Designing a minibinder against Integrator complex subunit 10

Target, Integrator complex subunit 10 (possibly a single domain of it): MSAQGDCEFLVQRARELVPQDLWAAKAWLITARSLYPADFNIQYEMYTIERNAERTATAGRLLYDMFVNFPDQPVVWREISIITSALRNDSQDKQTQFLRSLFETLPGRVQCEMLLKVTEQCFNTLERSEMLLLLLRRFPETVVQHGVGLVFPVL

Starting binder, 67 residues: MTAEELLEQFEREIEEVDSLDDLEALAARYFRQLLELRRSNPEDAERIDEAMTRLINIAAAARQRRQ

Computed backbone of the complex, before any changes:
Amino acid sequence: MSAQGDCEFLVQRARELVPQDLWAAKAWLITARSLYPADFNIQYEMYTIERNAERTATAGRLLYDMFVNFPDQPVVWREISIITSALRNDSQDKQTQFLRSLFETLPGRVQCEMLLKVTEQCFNTLERSEMLLLLLRRFPETVVQHGVGLVFPVL
Amino acid sequence: MTAEELLEQFEREIEEVDSLDDLEALAARYFRQLLELRRSNPEDAERIDEAMTRLINIAAAARQRRQ
């Protein structure tokens, strides 16, 4: 008998509701989160529902909450990586435009924090350089403050 | 207590709640009790699932009224 078993059940029930009654699925997850506020899978399911419904402002708030509260979850980093790649992409396709708009719903301080942390975690030299150029374009004061550490992660 | 009795008690208590925080705590407390009842009485899972769904709907409606 475990809290993990409860959380798995609750997420599965919410998923079953999504196709037929999205309002009920969201209500189910809000109550589940009140019971188990430290569970990542409940919060991730809430995020995916809002992302798939293209509710950018709500999805953005949930994404930031996951970034702050569950930084060790690989899925969070994969999602942020996909989103930040869209920031460097000039494509006009709907998915790329949606991902850019999702990121833009975040307050500027939050955007900067996410980009800094993604850059700090980036070991590929080309990708790191592309992220530094994005930071410089969007938040030049931050690049000045952190410049040596961002370019040379061992420093 | 039965699932129906838990739900009836929840319905009475939720009308006395004045804040969103108290509403969420109340809903979570009864939801936990229904989950525990479900684990102890798997033969009644369908009826207990119906009660949990009704609890969720009542809580959601009350949440909207607080907006």

The site is mostly helical. On the target it comprises D6, F9, L10 and R13, the stretch W23, A27, W28, I30, T31, A32, S34 and L35, and the loop residues M1 and Y36. The binder meets it with helices 2 and 3.

Every structure here, like every gain, loss or tie, is a computed estimate rather than a measurement. Mutations are always in the binder. Each mutant is built on and compared with the reference, the best design so far, which begins as the starting binder.

What happens when A27Y, F31M and I56L are made together?

Prediction: The mutant ranks far worse, and no reliable complex emerges. In the reference, binder A27 only grazes target T31, F31 lies against target L10, W28 and T31, and I56 against target A27, W28 and T31. All three mutations reshape the surface around T31, so none can be singled out.

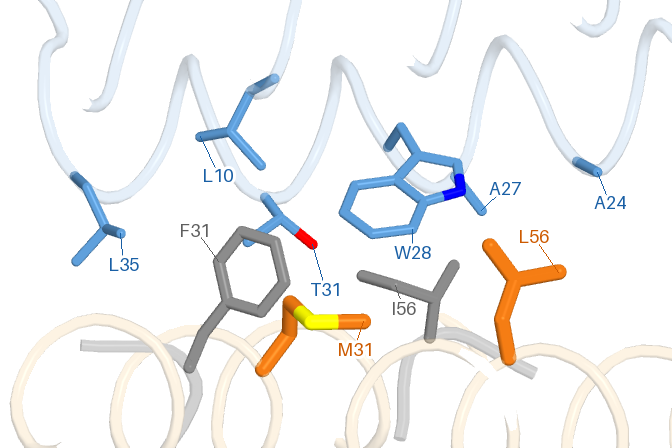
I56L and F31M near target L10, A27, W28 and T31, with old side chains in gray, new ones in orange and target residues in blue. Here and below, any dashes link polar atoms that lie close in one sampled model; the text counts only contacts that most of the models share.

How does the combination of E24T, R38I and M52F fare?

Prediction: It scores far below the reference, with no dependable binding mode. Binder E24 originally hydrogen-bonds to target S34, R38 leans on target F9, and M52 lies against F9 and W28. Shorter side chains at 24 and 38 may lose their reach, or a rigid ring may not fit where flexible methionine does.

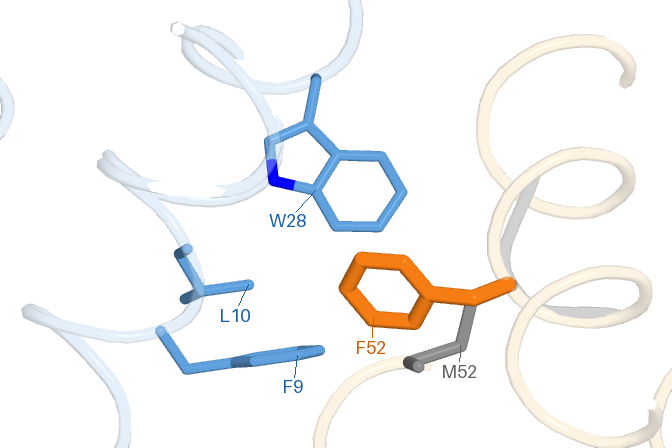
M52F, overlaid on the reference pose, with target F9, L10 and W28.

What does F31Y do by itself in helix 2?

Prediction: Predicted affinity is much lower, and the binder cannot be placed with confidence. Tyrosine adds only a hydroxyl to the ring that sits against target L10, W28 and T31. That largely nonpolar setting probably lacks room or a partner for it.

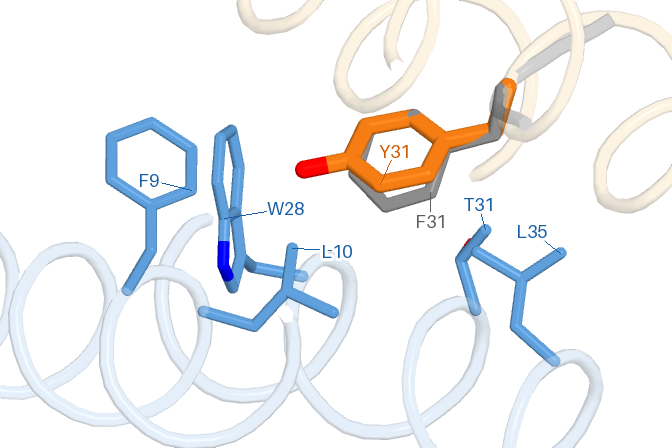
F31Y beside target F9, L10, W28, T31 and L35.

What follows from L35F, R38L and R39Y, all in helix 2?

Prediction: This mutant ranks much worse and has no trustworthy pose. In the reference, binder L35 rests on target F9 and L10, R38 on F9, and R39 touches target M1 while forming a salt bridge with D6. Either the added bulk or the lost charges could be responsible.

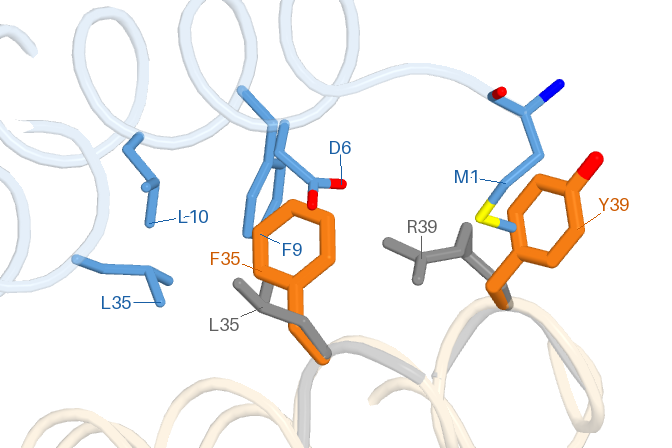
L35F and R39Y, superimposed on the reference pose, near target M1, D6, F9 and L10.

How do R32M, L35R and T53Y perform as a set?

Prediction: They score far below the reference, and the modelled docking is uncertain. The mutations replace binder R32, which lies along target L35, put a charge against target F9 and L10, and add a large ring where T53 just brushes target R13 and W28. Their effects cannot be separated here.

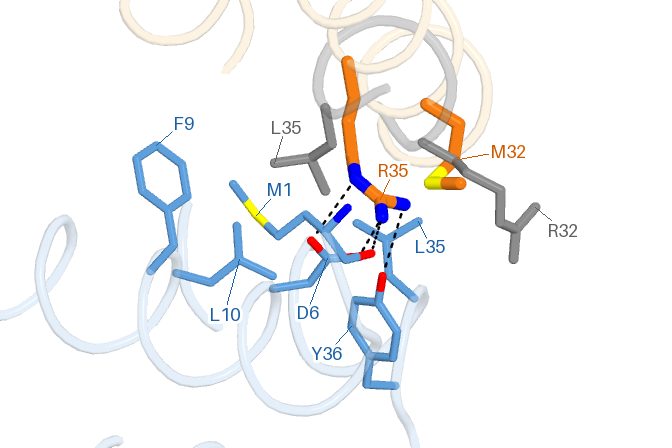
L35R and R32M with target D6, F9, L10, L35 and Y36.

What is the effect of D49E, I56Q and R66F in helix 3?

Prediction: The mutant ranks better and becomes the reference. The longer E49 keeps the salt bridge to target R13 and now lies against target F9 instead of R13. Q56 stays against target A27 and W28, and its amide hydrogen-bonds to T31. Neither arginine nor phenylalanine at 66 makes a lasting target contact.

Elsewhere, binder F31 gains contact with target L35, while E24 loses its hydrogen bond to target S34. No single mutation can take the credit, and all three are carried forward.

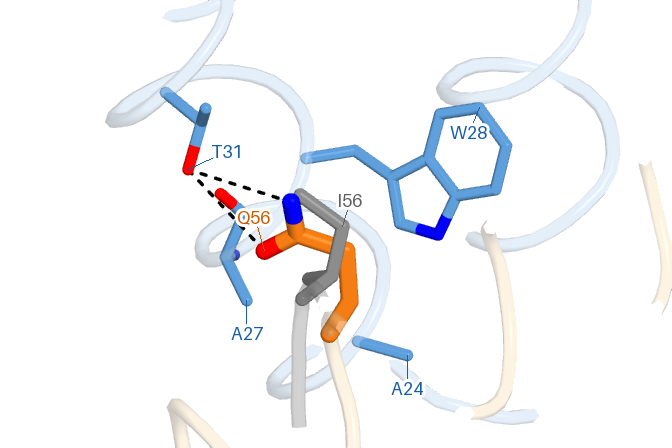
I56Q among target A24, A27, W28 and T31.

Where does a mutant with E24K, L35F and R38Q stand?

Prediction: It stands far below the reference, without a convincing complex. Binder E24 now only skims target I30, whereas L35 and R38 both lie against target F9. L35F appears in an earlier unfavorable combination too, which makes it a suspect without isolating it.

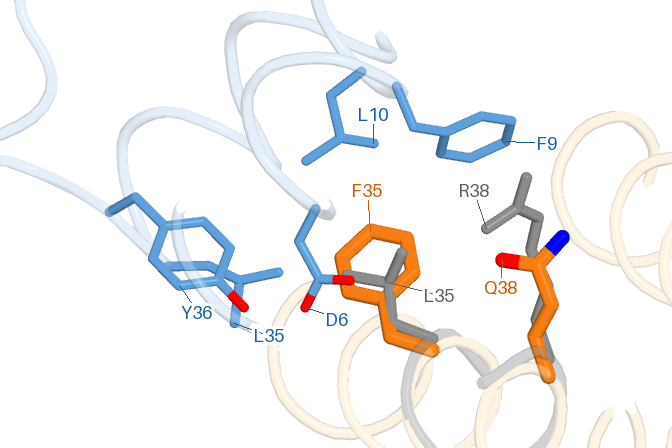
L35F and R38Q, laid over the reference pose, with target D6, F9, L10 and Y36.

What does L35N do alone?

Prediction: Predicted affinity drops sharply. Asparagine hydrogen-bonds to target D6 but gives up leucine's contacts with target F9 and L10. Binder E24 also reaches target I30, and T53 hydrogen-bonds to target R13. These additions apparently cannot make up for uncovering the hydrophobic patch.

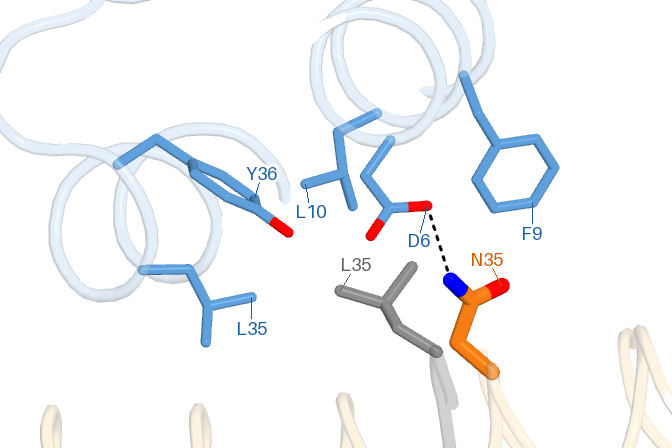
L35N near target D6, F9, L10 and Y36.

And L35R alone?

Prediction: It also ranks far worse. Arginine forms a salt bridge with target D6 and a hydrogen bond to target Y36, again at the expense of F9 and L10. Binder E24 gains target I30, but R39 loses its own bridge to D6, R38 leaves F9, and M52 leaves target W28. Leucine's shape and nonpolar surface seem to be worth more here than new polar bonds.

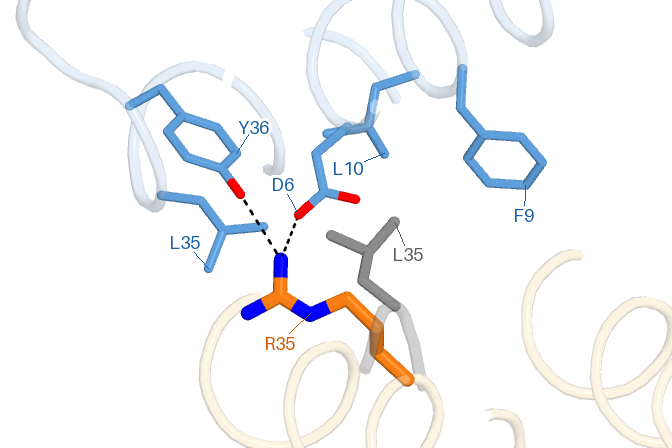
L35R near target D6, F9, L10 and Y36.

What comes of T53S in helix 3?

Prediction: The mutant scores above the reference and replaces it. Threonine has only marginal contact with target R13 and W28, and serine, a methyl group smaller, just grazes W28. No new interaction appears, so the contacts do not explain the gain.

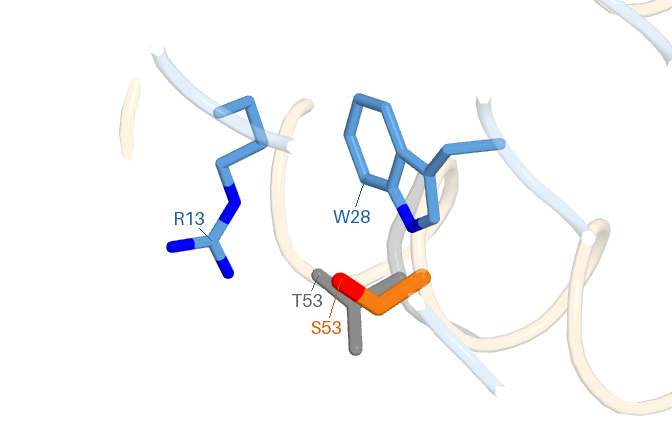
T53S beside target R13 and W28.

How does Q56V compare?

Prediction: Predicted affinity is higher, making this the new reference. Valine trades the hydrogen bond to target T31 for nonpolar contact with it, and still touches target A27 and W28. Binder E24 regains its hydrogen bond to target S34, and F31 reaches target A32. A compact side chain may let the helices settle more closely, although valine is never compared directly with the original isoleucine.

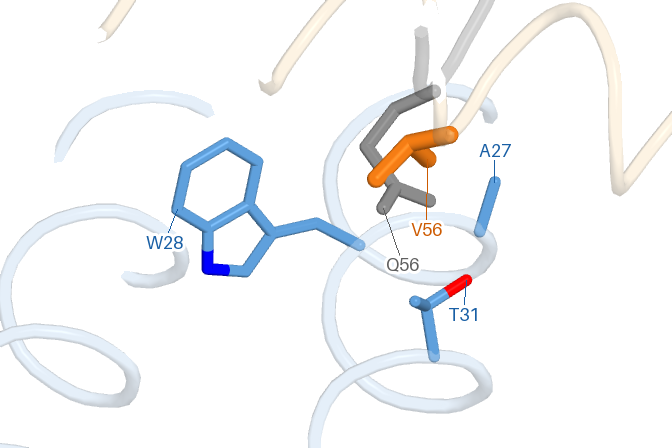
Q56V with target A27, W28 and T31.

What does A27F do in helix 2?

Prediction: It ranks much worse, leaving the binder with no reliable placement. The binder's alanine makes only glancing contact with target T31, but light contact need not mean spare room. A ring probably crowds this spot, which would also fit the earlier mutant containing A27Y.

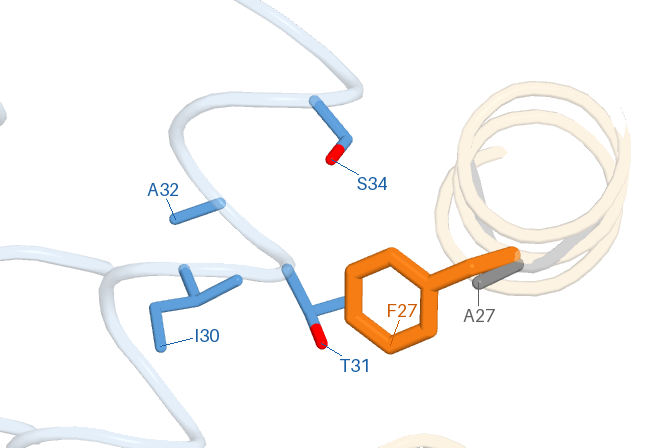
A27F, overlaid on the reference pose, near target I30, T31, A32 and S34.

What about A59L in helix 3?

Prediction: The mutant scores far below the reference, and its pose is doubtful. Binder A59 also sits at the very limit of contact with target T31. The larger, branched leucine may hold the two proteins apart.

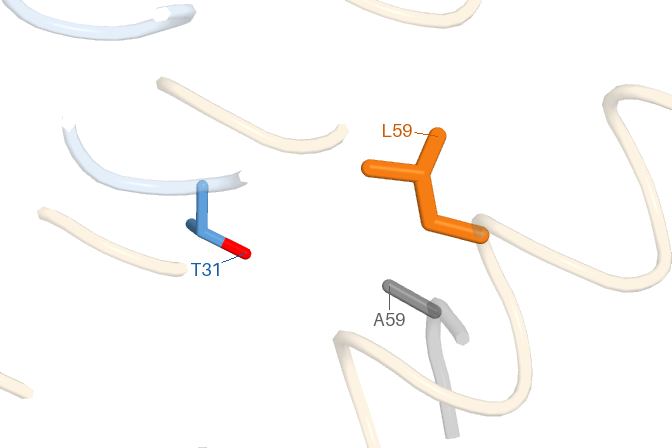
A59L next to target T31.

How does A59F fare at the same position?

Prediction: It too ranks far worse. The ring does settle against target I30 and T31, but binder E24 loses target S34, F31 loses target A32, and binder L35 loses target L10. Together with the leucine result, this suggests that bulk at 59 disturbs the fit of the wider interface.

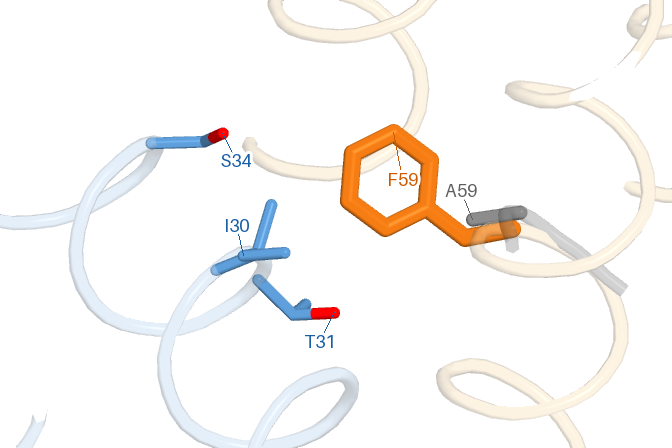
A59F with target I30, T31 and S34.

What does E49A change?

Prediction: The mutant ranks about level with the reference, which is kept. Alanine gives up the salt bridge to target R13 and only brushes target F9, R13 and W28. Binder E46 pairs with R13 instead, which may compensate.

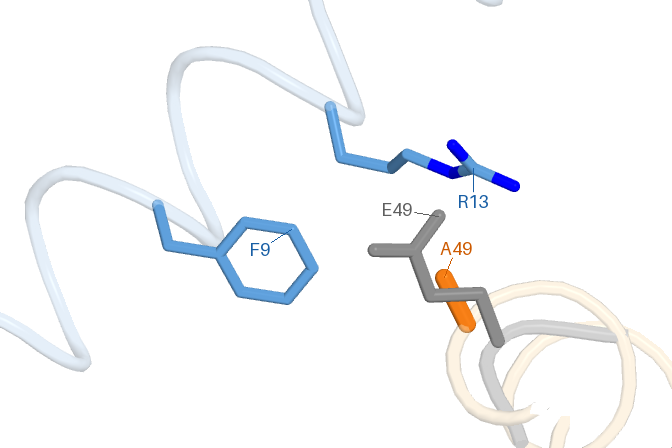
E49A beside target F9 and R13.

What does F31Y do in the current reference?

Prediction: Predicted affinity is again much lower. This time a complex can be modelled, with tyrosine still against target L10, W28, T31 and A32. It loses target L35, however, and binder L35 loses target L10. The hydroxyl plausibly disturbs a tight nonpolar fit in both backgrounds.

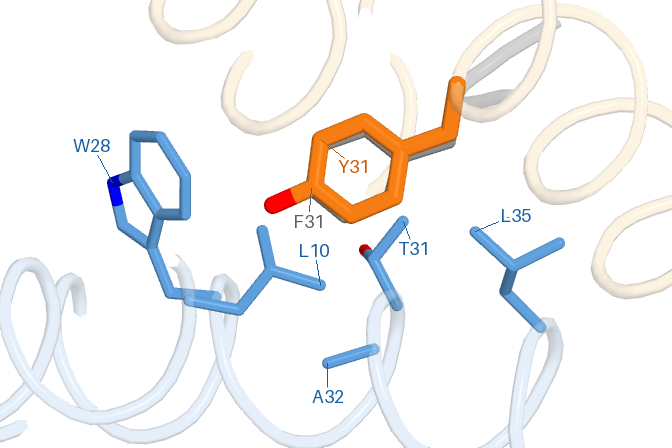
F31Y among target L10, W28, T31, A32 and L35.

How does R63Q in helix 3 perform?

Prediction: It scores far below the reference, and no credible docking is found. In the reference, binder R63 lies along target I30 and hydrogen-bonds to target T31. Glutamine is shorter and uncharged, and may be unable to do both jobs.

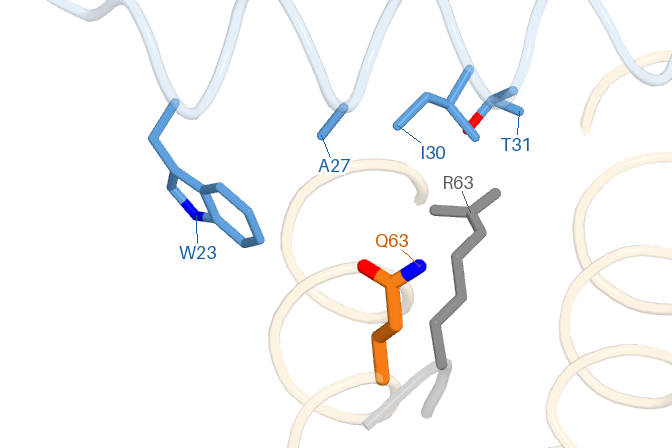
R63Q near target W23, A27, I30 and T31.

What happens when E49R reverses a charge?

Prediction: Predicted affinity is essentially unchanged, and the reference keeps E49. Arginine lies against target F9 and R13, with its positive charge close to that of R13. Since both removing and reversing the charge are tolerated, the salt bridge from position 49 appears dispensable.

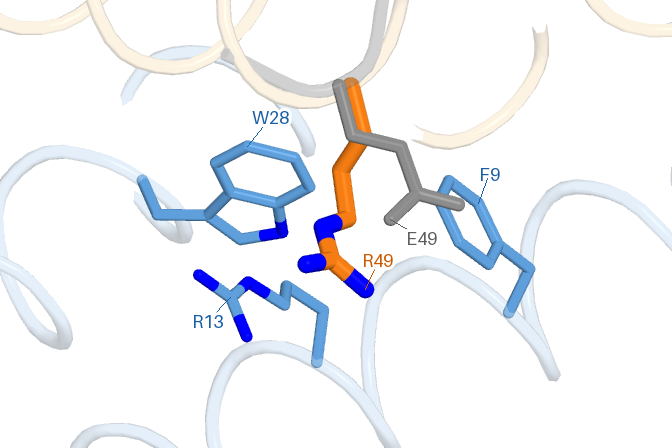
E49R with target F9, R13 and W28.

What is the result of A60L in helix 3?

Prediction: The mutant ranks far worse and yields no dependable complex. Binder A60 rests directly against target W23. Its methyl group probably fills the available space, leaving none for leucine.

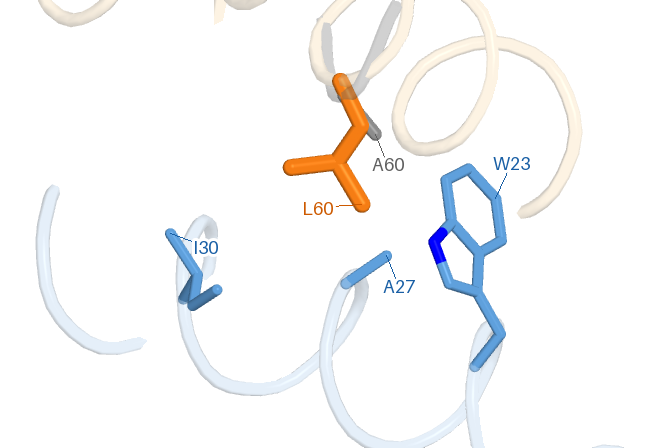
A60L beside target W23, A27 and I30.

The best design overall is the Q56V mutant, which differs from the starting binder by D49E, T53S, I56V and R66F. It ranks far better than the start, and its interface is predicted with confidence.

Final binder: MTAEELLEQFEREIEEVDSLDDLEALAARYFRQLLELRRSNPEDAERIEEAMSRLVNIAAAARQRFQ

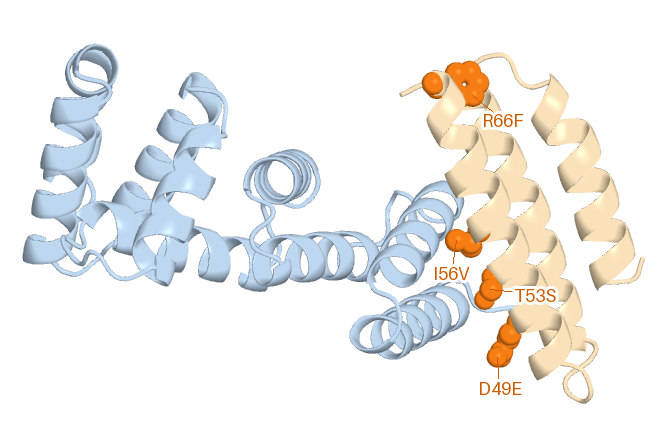
The whole final complex, with the target in pale blue, the binder in pale orange and side chains that differ from the start as orange spheres.

So what does this target want from a binder? The predictions favor a closely fitted nonpolar center: binder F31 against target L10, W28, T31, A32 and L35, binder L35 over target F9 and L10, and valine rather than glutamine at 56, against target A27, W28 and T31. They also favor the long R63 at target I30 and T31, alanine at binder positions 27, 59 and 60, and serine over threonine at 53.

Binder E24, A28, R32, R38, R39 and M52 complete the modelled interface, but none is mutated alone, so their individual worth is unknown. Position 49 accepts an acidic, basic or small side chain. The predictions argue against adding a hydroxyl at 31, trading leucine at 35 for polar bonds, swapping R63 for glutamine, or enlarging the alanines that face target T31 and W23.